Target (a CueP family metal-binding protein from Actinomycetes): MDGVDMVDYLDRLPKADRPQTIIASVRANEVLLADAESGDEKLVDLPDDQFYLSFAPYVSQTHDCFYHSLTTCVGEIQNEDVDVQIVSSDGEVLVDETMTMYDNGFVGVWLPADIEATLTVEYDGKTGTAEIATGEQDPTCLTTLQVS

Starting design (a 69-residue minibinder): QSYYYYYYYLRQRIRIIYRELKKALPDLTREELLARLKKLVRETGFDPLLVYQAINSFEGSLIREAKRQ

Here is the predicted structure of the unmutated complex.
């Protein structure tokens, strides 16, 4: 299973089906797999030209997050539709669709690496906007976007 | 009791332990200090997945601070 397939598979798992002892942290160019009991770590490569951004819009509660954990991160809005727009700094519309929030309360998208963009989310008549970037040191996890 | 309350408790404890490790071992890199932190916290009896998630988030805060400087 390559890194892209791993990210897509794991992030879409229902919470009840998640591996009980593995953390899978998404970084710009790799997935860090860690056995939380032994401390053993392994790296799985991701493509240089793509960036997985996972975001969890929230109404009332959130948590700090920088690297999205495919197996442990949990957001507030689960299994509900949200409208998502991502527009690059040069004006290209990268995403403009209704997405169903995963069971974990996140949704993820593959974006071009090394860009800046604006993310807008609408949920239940509420809206929120955040600036995002897809560079090597940028967070893969966005939990600070409140809809109001 | 709630996920968010327990999680933020772990984050605060992790920050404290990291500061003590940095004072004791000032020549270690951030990566080396975080490796030591992971080892120490696994022995605490807390849920290992939540501990590792909290360390993962704390690592991100250190990266954000470094970028501002």
């Amino acid at each position: 299973m390559d890194g892209v397939d791993m990210v897509d598979y794991l992030d879409r798992l229902p919470k009840a089906d998640r591996p009980q002892t593995i953390i899978a942290s998404v970084r710009a160019n790799e997935v860090l797999l860690a056995d939380a009991e032994s401390g053993d770590e392994k790296l799985v490569d991701l493509p240089d030209d793509q960036f997985y951004l996972s975001f969890a819009p929230y109404v009332s509660q959130t948590h700090d997050c920088f690297y999205h954990s495919l197996t442990t991160c949990v957001g507030e809005i689960q299994n509900e539709d949200v409208d998502v727009q991502i527009v690059s700094s040069d004006g290209e519309v990268l995403v403009d669709e209704t997405m169903t929030m995963y069971d974990n309360g996140f949704v993820g998208v593959w974006l071009p690496a090394d860009i800046e963009a604006t993310l807008t989310v609408e949920y239940d008549g509420k809206t929120g906007t955040a600036e995002i970037a897809t560079g090597e040191q940028d967070p893969t996890c966005l939990t600070t976007l409140q809809v109001s | 009791q709630s996920y968010y309350y327990y999680y933020y408790y772990l984050r605060q404890r992790i920050r404290i332990i990291y500061r003590e490790l940095k004072k004791a071992l000032p020549d270690l890199t951030r990566e080396e200090l975080l490796a030591r932190l992971k080892k120490l916290v696994r022995e605490t009896g807390f849920d290992p997945l939540l501990v590792y998630q909290a360390i993962n988030s704390f690592e991100g805060s250190l990266i954000r601070e470094a970028k501002r400087q």

The site combined a target loop stretch from Gln61 to Glu76 with a strand surface carrying Ile23, Ser25 and Ala34. Target Arg27, Glu41, Asp64 and Asp138 offered charged partners. The binder's third helix lay across both strands and loops, its first helix met target Gln61 to Asp64, and its second reached target Ser38, Gly39 and Glu41.

All structures and shifts in binding described here were computed, and none was measured. Each trial was made from the best design so far, the incumbent. Residues belong to the binder unless marked as the target's.

## Trial 1: Glu59 and Arg64

Glu59 to Asp and Arg64 to Ile left predicted binding about the same, so the start remained the incumbent. The shorter Asp59 lost the salt bridge to target Arg27. Ile64 still lay against target Phe66 but could not hydrogen-bond to the target Cys65 backbone. Neither polar link seemed essential here.

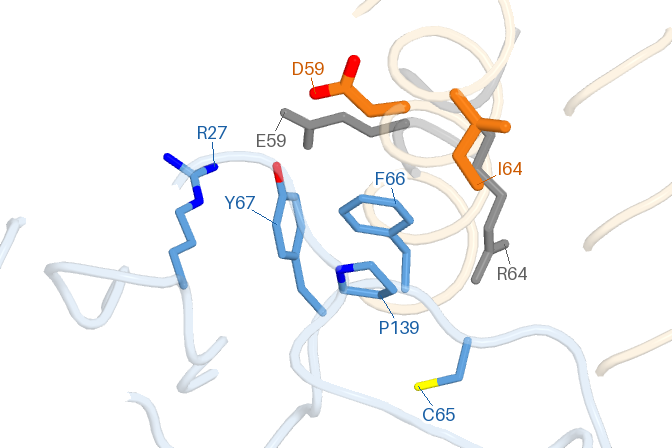
Arg64 to Ile and Glu59 to Asp, with old side chains in gray, new ones in orange, and target residues including Arg27, Cys65 and Phe66 in blue. Dashes in these pictures mark polar contacts in a single prediction; the text goes by what most predictions agree on, which may be fewer bonds.

## Trial 2: Lys38 and Tyr52

With Lys38 to Leu and Tyr52 to Val, the design scored level with the incumbent and was not kept. Leu38 gave up the salt bridge to target Glu41, while the smaller Val52 reached target Ile23 but no longer Ala34. A modest hydrophobic group at 52 may have been enough.

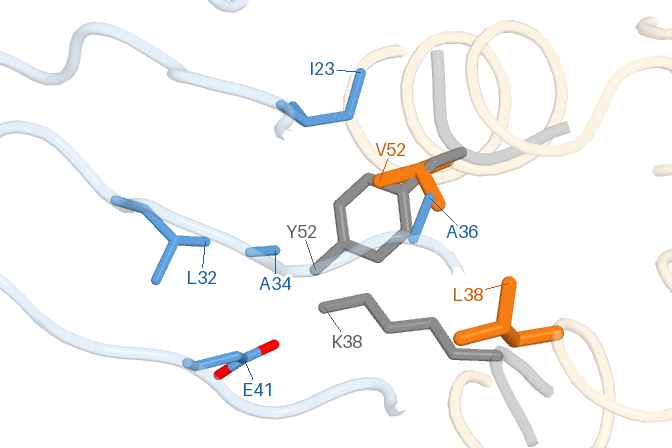
Tyr52 to Val and Lys38 to Leu, with target Ile23, Ala34 and Glu41.

## Trial 3: Arg42 and Gln53

Arg42 to Lys with Gln53 to Leu was predicted to impair binding. Arg42 had rested on target Ser38 and Gly39, and Gln53 had hydrogen-bonded to target Thr72, which a leucine side chain cannot do. The variant could not be placed reliably, so its contacts were unknown.

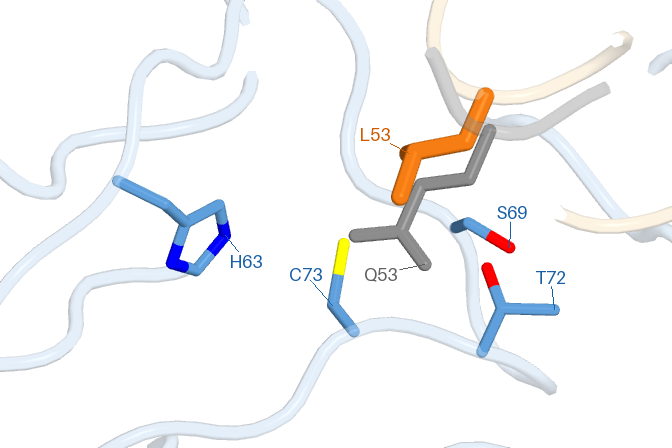
Gln53 to Leu beside target Ser69, Thr72 and Cys73.

## Trial 4: Gly60 and Arg64

The pairing of Gly60 to Phe and Arg64 to Tyr scored below the incumbent. Gly60 had only grazed target Phe66, against which Arg64 also lay. New rings there may have crowded the loop, although no trustworthy complex emerged to show it.

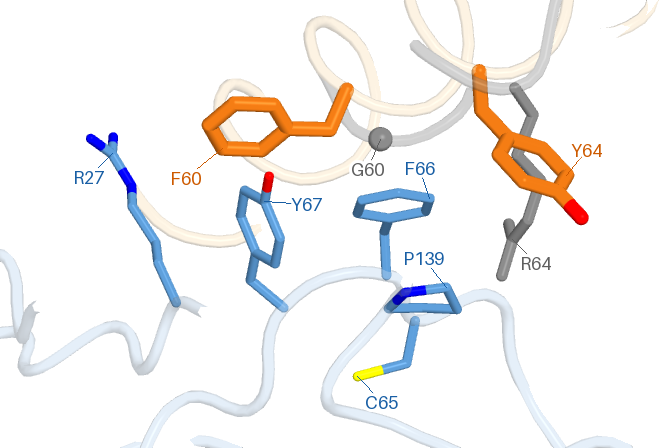
Arg64 to Tyr and Gly60 to Phe near target Phe66 and Tyr67.

## Trial 5: Leu49 and Ser61

After Leu49 to Ala and Ser61 to Arg, predicted binding was far stronger, and this became the incumbent. Ser61 had had no steady partner. Arg61 formed a salt bridge with target Asp64, hydrogen-bonded to the target Cys65 backbone and lay against target Phe66. Arginine's long stem and charged tip suit such a mixed aromatic and acidic patch.

Ala49 only brushed the surface that Leu49 had covered, around target Gln20, Ile23 and Thr72. Elsewhere, Tyr3 gained a hydrogen bond to target His63, while Tyr7 and Ser57 lost theirs to the target Asp64 backbone. Arg61's contacts offered one explanation, but a smaller residue 49 might also have let the helix settle, and the trial did not separate them.

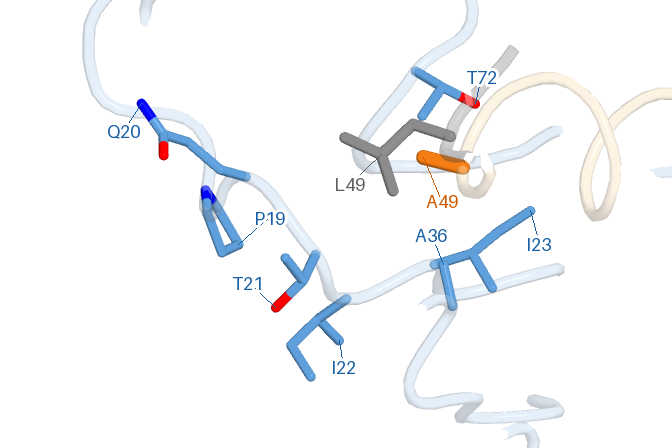
Leu49 to Ala facing target Gln20, Ile23, Ala36 and Thr72.

## Trial 6: Arg15 and Val51

Arg15 to Lys and Val51 to Ala were predicted to improve binding, and both were carried forward. Neither position steadily touched the target before or after. Arg42 traded a hydrogen bond to the target Glu37 backbone for contact with target Ser38 and Gly39, but the contacts did not really explain the gain.

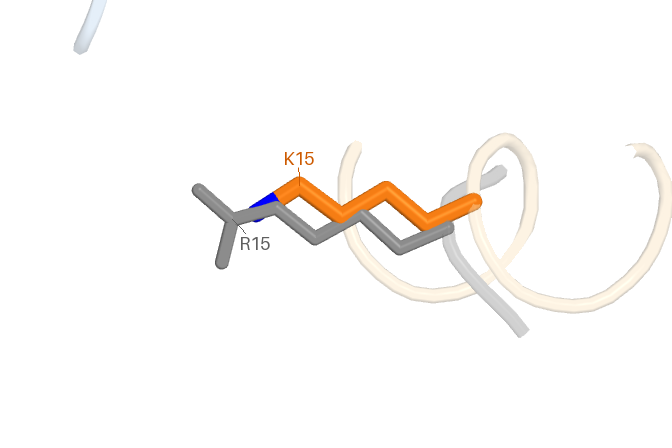
Arg15 to Lys, with no target residue close enough to draw.

## Trial 7: Arg11 and Ile63

Arg11 to Leu plus Ile63 to Ala was expected to give a weaker binder. Leu11 still touched target Asp64 but could not pair with its charge. Position 63 merely skimmed target Gln137 in either form, making the lost salt bridge the likelier, though unproven, cause.

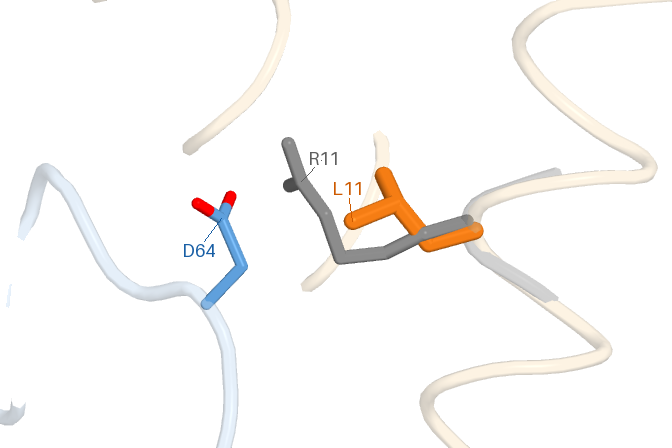
Arg11 to Leu opposite target Asp64.

## Trial 8: Ile14 and Arg64

Ile14 to Val and Arg64 to Tyr made no clear difference to predicted binding, and the incumbent stayed. Position 14 lay off the interface. Tyr64 kept contact with target Phe66 while losing the salt bridge Arg64 had by then formed with target Asp138. As in trial 1, the charge looked dispensable.

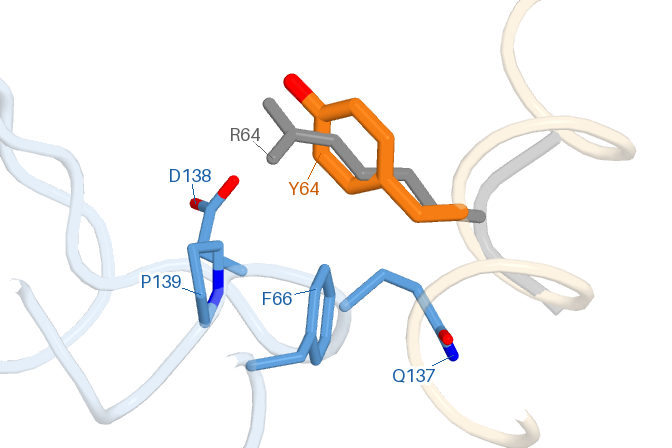
Arg64 to Tyr with target Phe66 and Asp138.

## Trial 9: Arg42 and Ser57

Combining Arg42 to Phe with Ser57 to Val made predicted binding far weaker. Phe42 still covered target Ser38 and Gly39. Ser57 had hydrogen-bonded to the backbone of target Phe66 and Tyr67, whereas valine, lacking a hydroxyl, just leaned on target Asp64. The binder shifted, Tyr3 left target Val74, and Lys38 came near the like charge of target Arg27.

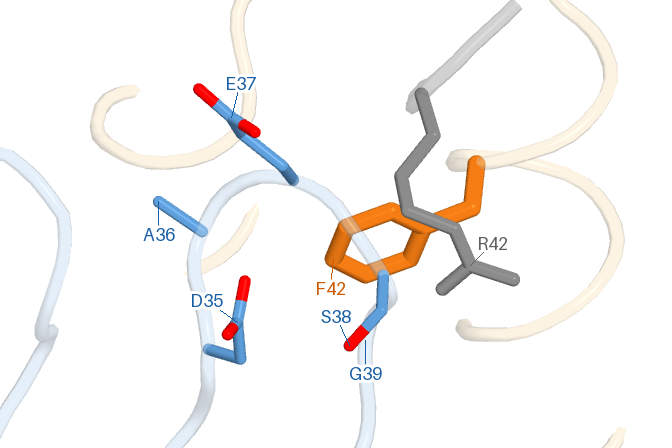
Arg42 to Phe beside target Ser38 and Gly39.

## Trial 10: Tyr3 and Ser57

A variant carrying Tyr3 to Asn and Ser57 to Thr scored far below the incumbent. Asn3 lost the tyrosine's packing and hydrogen bonds with target His63 and Val74. Thr57 retained a hydroxyl yet missed serine's backbone bonds, touching target Asp64 and Cys65 instead, perhaps because its extra methyl fitted poorly. Either loss could have mattered.

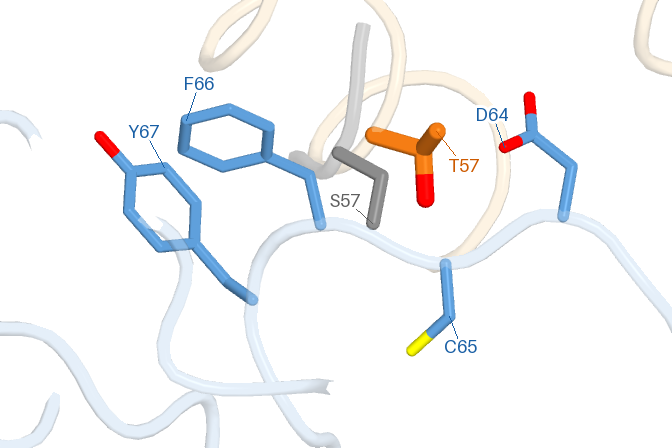
Ser57 to Thr against target Asp64 through Tyr67.

## Trial 11: Arg11 and Arg42

Arg11 to Lys and Arg42 to Ala were predicted to impair binding severely. Lys11 preserved the salt bridge to target Asp64, but Ala42 fell short of target Ser38 and Gly39. Gln53 also lost its packing against target Thr72 and Cys73. A long side chain at 42 may have helped seat the binder, though a cost from lysine could not be excluded.

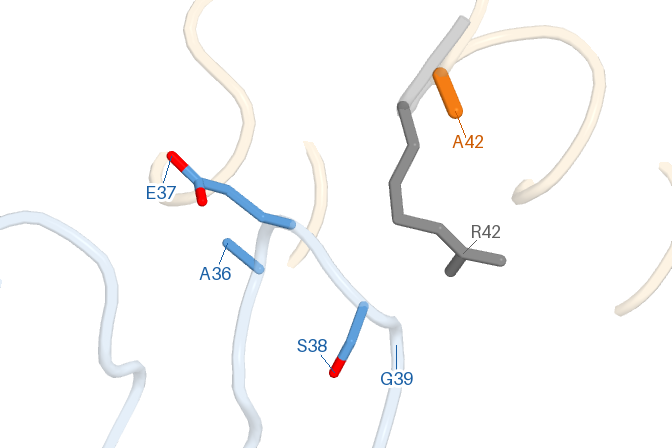
Arg42 to Ala alongside target Ala36 through Gly39.

## Trial 12: Gly60 and Arg61

With Gly60 to Val and Arg61 to Tyr, the design was expected to be a much weaker binder. No dependable arrangement on the target was found. Tyrosine could not have replaced Arg61's salt bridge to target Asp64, and bulk at 60 may again have crowded target Phe66.

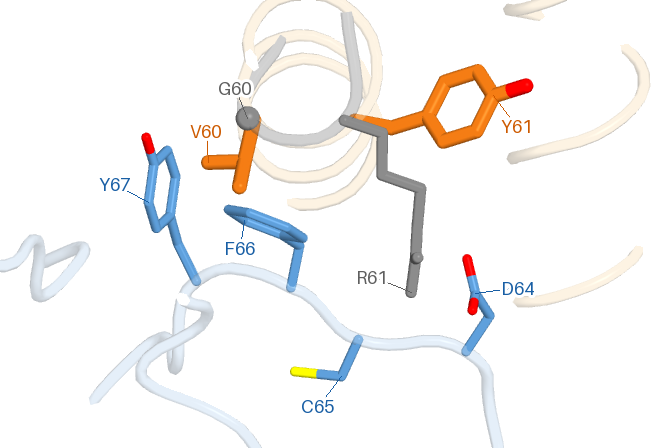
Arg61 to Tyr and Gly60 to Val, overlaid on the incumbent's pose near target Asp64 and Phe66.

## Trial 13: Lys38 and Pro48

Lys38 to Leu, this time with Pro48 to Gly, scored far below the incumbent. The salt bridge to target Glu41 and the proline's contact with target Ala36 disappeared, and the binder sat differently. Since Leu38 had been tolerated in trial 2, on an earlier design, suspicion fell on flexible glycine loosening the start of the third helix.

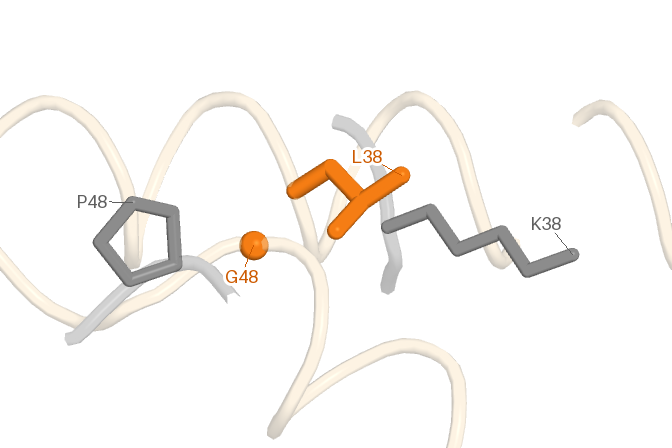
Lys38 to Leu and Pro48 to Gly, with the old binder laid onto the new pose and no target residue near enough to draw.

## Trial 14: Leu50 and Glu59

Leu50 to Ala and Glu59 to Ala left predicted binding much weaker, with the binder's placement uncertain. Glu59 had paired with target Arg27, but trial 1 had lost that bridge without evident cost. Leu50 had hardly reached target Thr72 and may instead have supported the binder's fold. The contacts alone did not explain the drop.

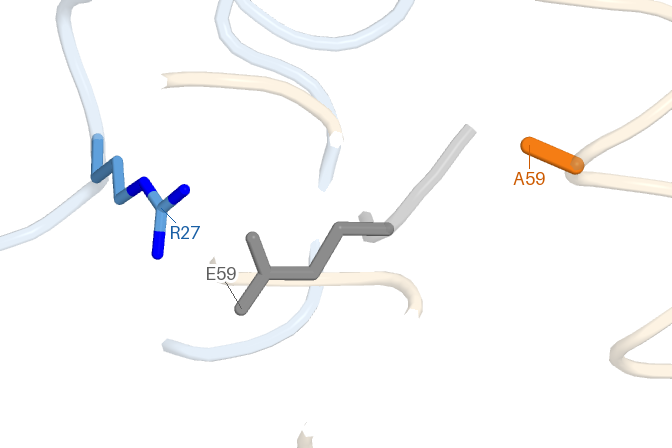
Glu59 to Ala, overlaid on the incumbent's pose beside target Arg27.

## Trial 15: Ser57 and Arg61

Ser57 to Asn and the reversion of Arg61 to Ser were predicted to impair binding greatly. Asn57 kept the hydrogen bonds to the backbone of target Phe66 and Tyr67. Ser61 lost the salt bridge to target Asp64 and most contact with target Phe66. This supported a role for Arg61, although asparagine's larger size may also have hurt.

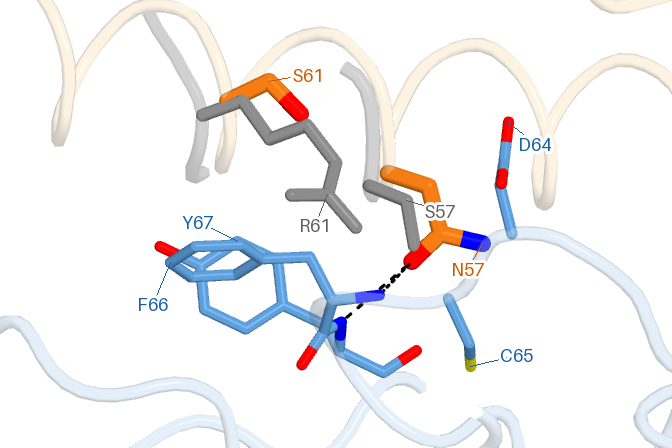
Ser57 to Asn and Arg61 to Ser along target Asp64 through Tyr67.

## Trial 16: Gln53 and Ser57

Gln53 to Phe together with Ser57 to Gln was expected to yield a far weaker binder. Phe53 lay against target Cys65, Ser69 and Cys73 but lost the hydrogen bond to target Thr72. Gln57 maintained the backbone bonds, yet Tyr3 lost its packing against target His63 and Val74. The larger side chains may have pushed the first helix out of position.

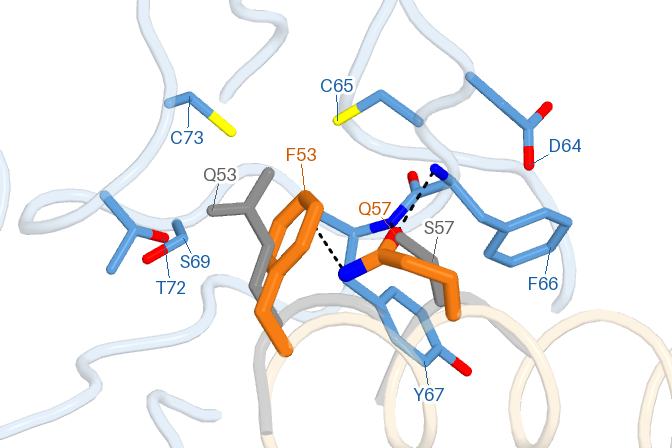
Gln53 to Phe and Ser57 to Gln with target Phe66, Tyr67, Thr72 and Cys73.

## Trial 17: Gln53 and Arg64

Changing Gln53 to Ile and Arg64 to Trp gave a design that scored far below the incumbent and had no reliable bound structure. Isoleucine could not offer Gln53's hydrogen bond to target Thr72. Position 64 had accepted other hydrophobic residues, which pointed toward 53, but tryptophan's bulk remained a possible cause.

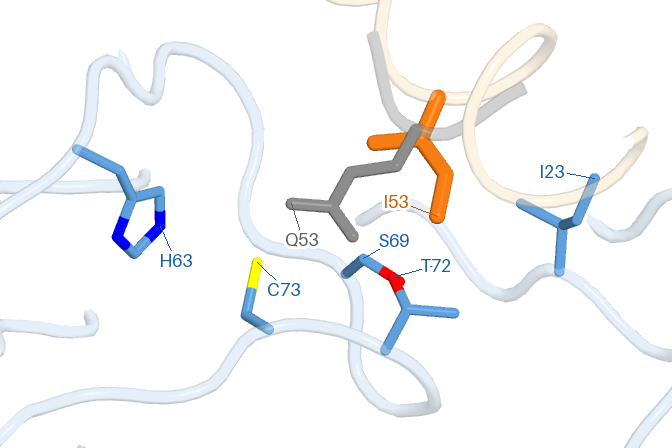
Gln53 to Ile among target Ser69, Thr72 and Cys73.

## The resulting design

The best design came from trial 6 and scored far above the start. It carried Arg15 to Lys, Leu49 to Ala, Val51 to Ala and Ser61 to Arg, and its interface was modelled with confidence.

Final sequence: QSYYYYYYYLRQRIKIIYRELKKALPDLTREELLARLKKLVRETGFDPALAYQAINSFEGRLIREAKRQ

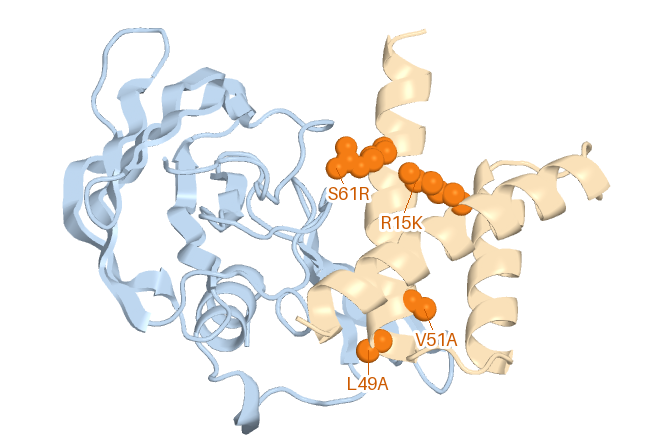
The final complex, with the target pale blue, the binder pale orange and side chains differing from the start as orange spheres.

The predictions favored a close, polar fit to the target's long loop: Arg61 and a positive residue 11 at target Asp64, a small Ser57 bonding to the backbone of target Phe66 and Tyr67, Gln53 at target Thr72, and Tyr3 on target His63 and Val74. They also favored keeping Arg42 and Pro48 against target Ala36 through Gly39, with alanines at 49 and 51. Positions 38, 52 and 64 looked more forgiving.

Because changes always came in pairs, each of these assignments was an inference. On that evidence, the things to avoid were hydrophobic replacements at 53, anything larger than serine at 57, bulk at 60, and loss of the positive charges facing target Asp64.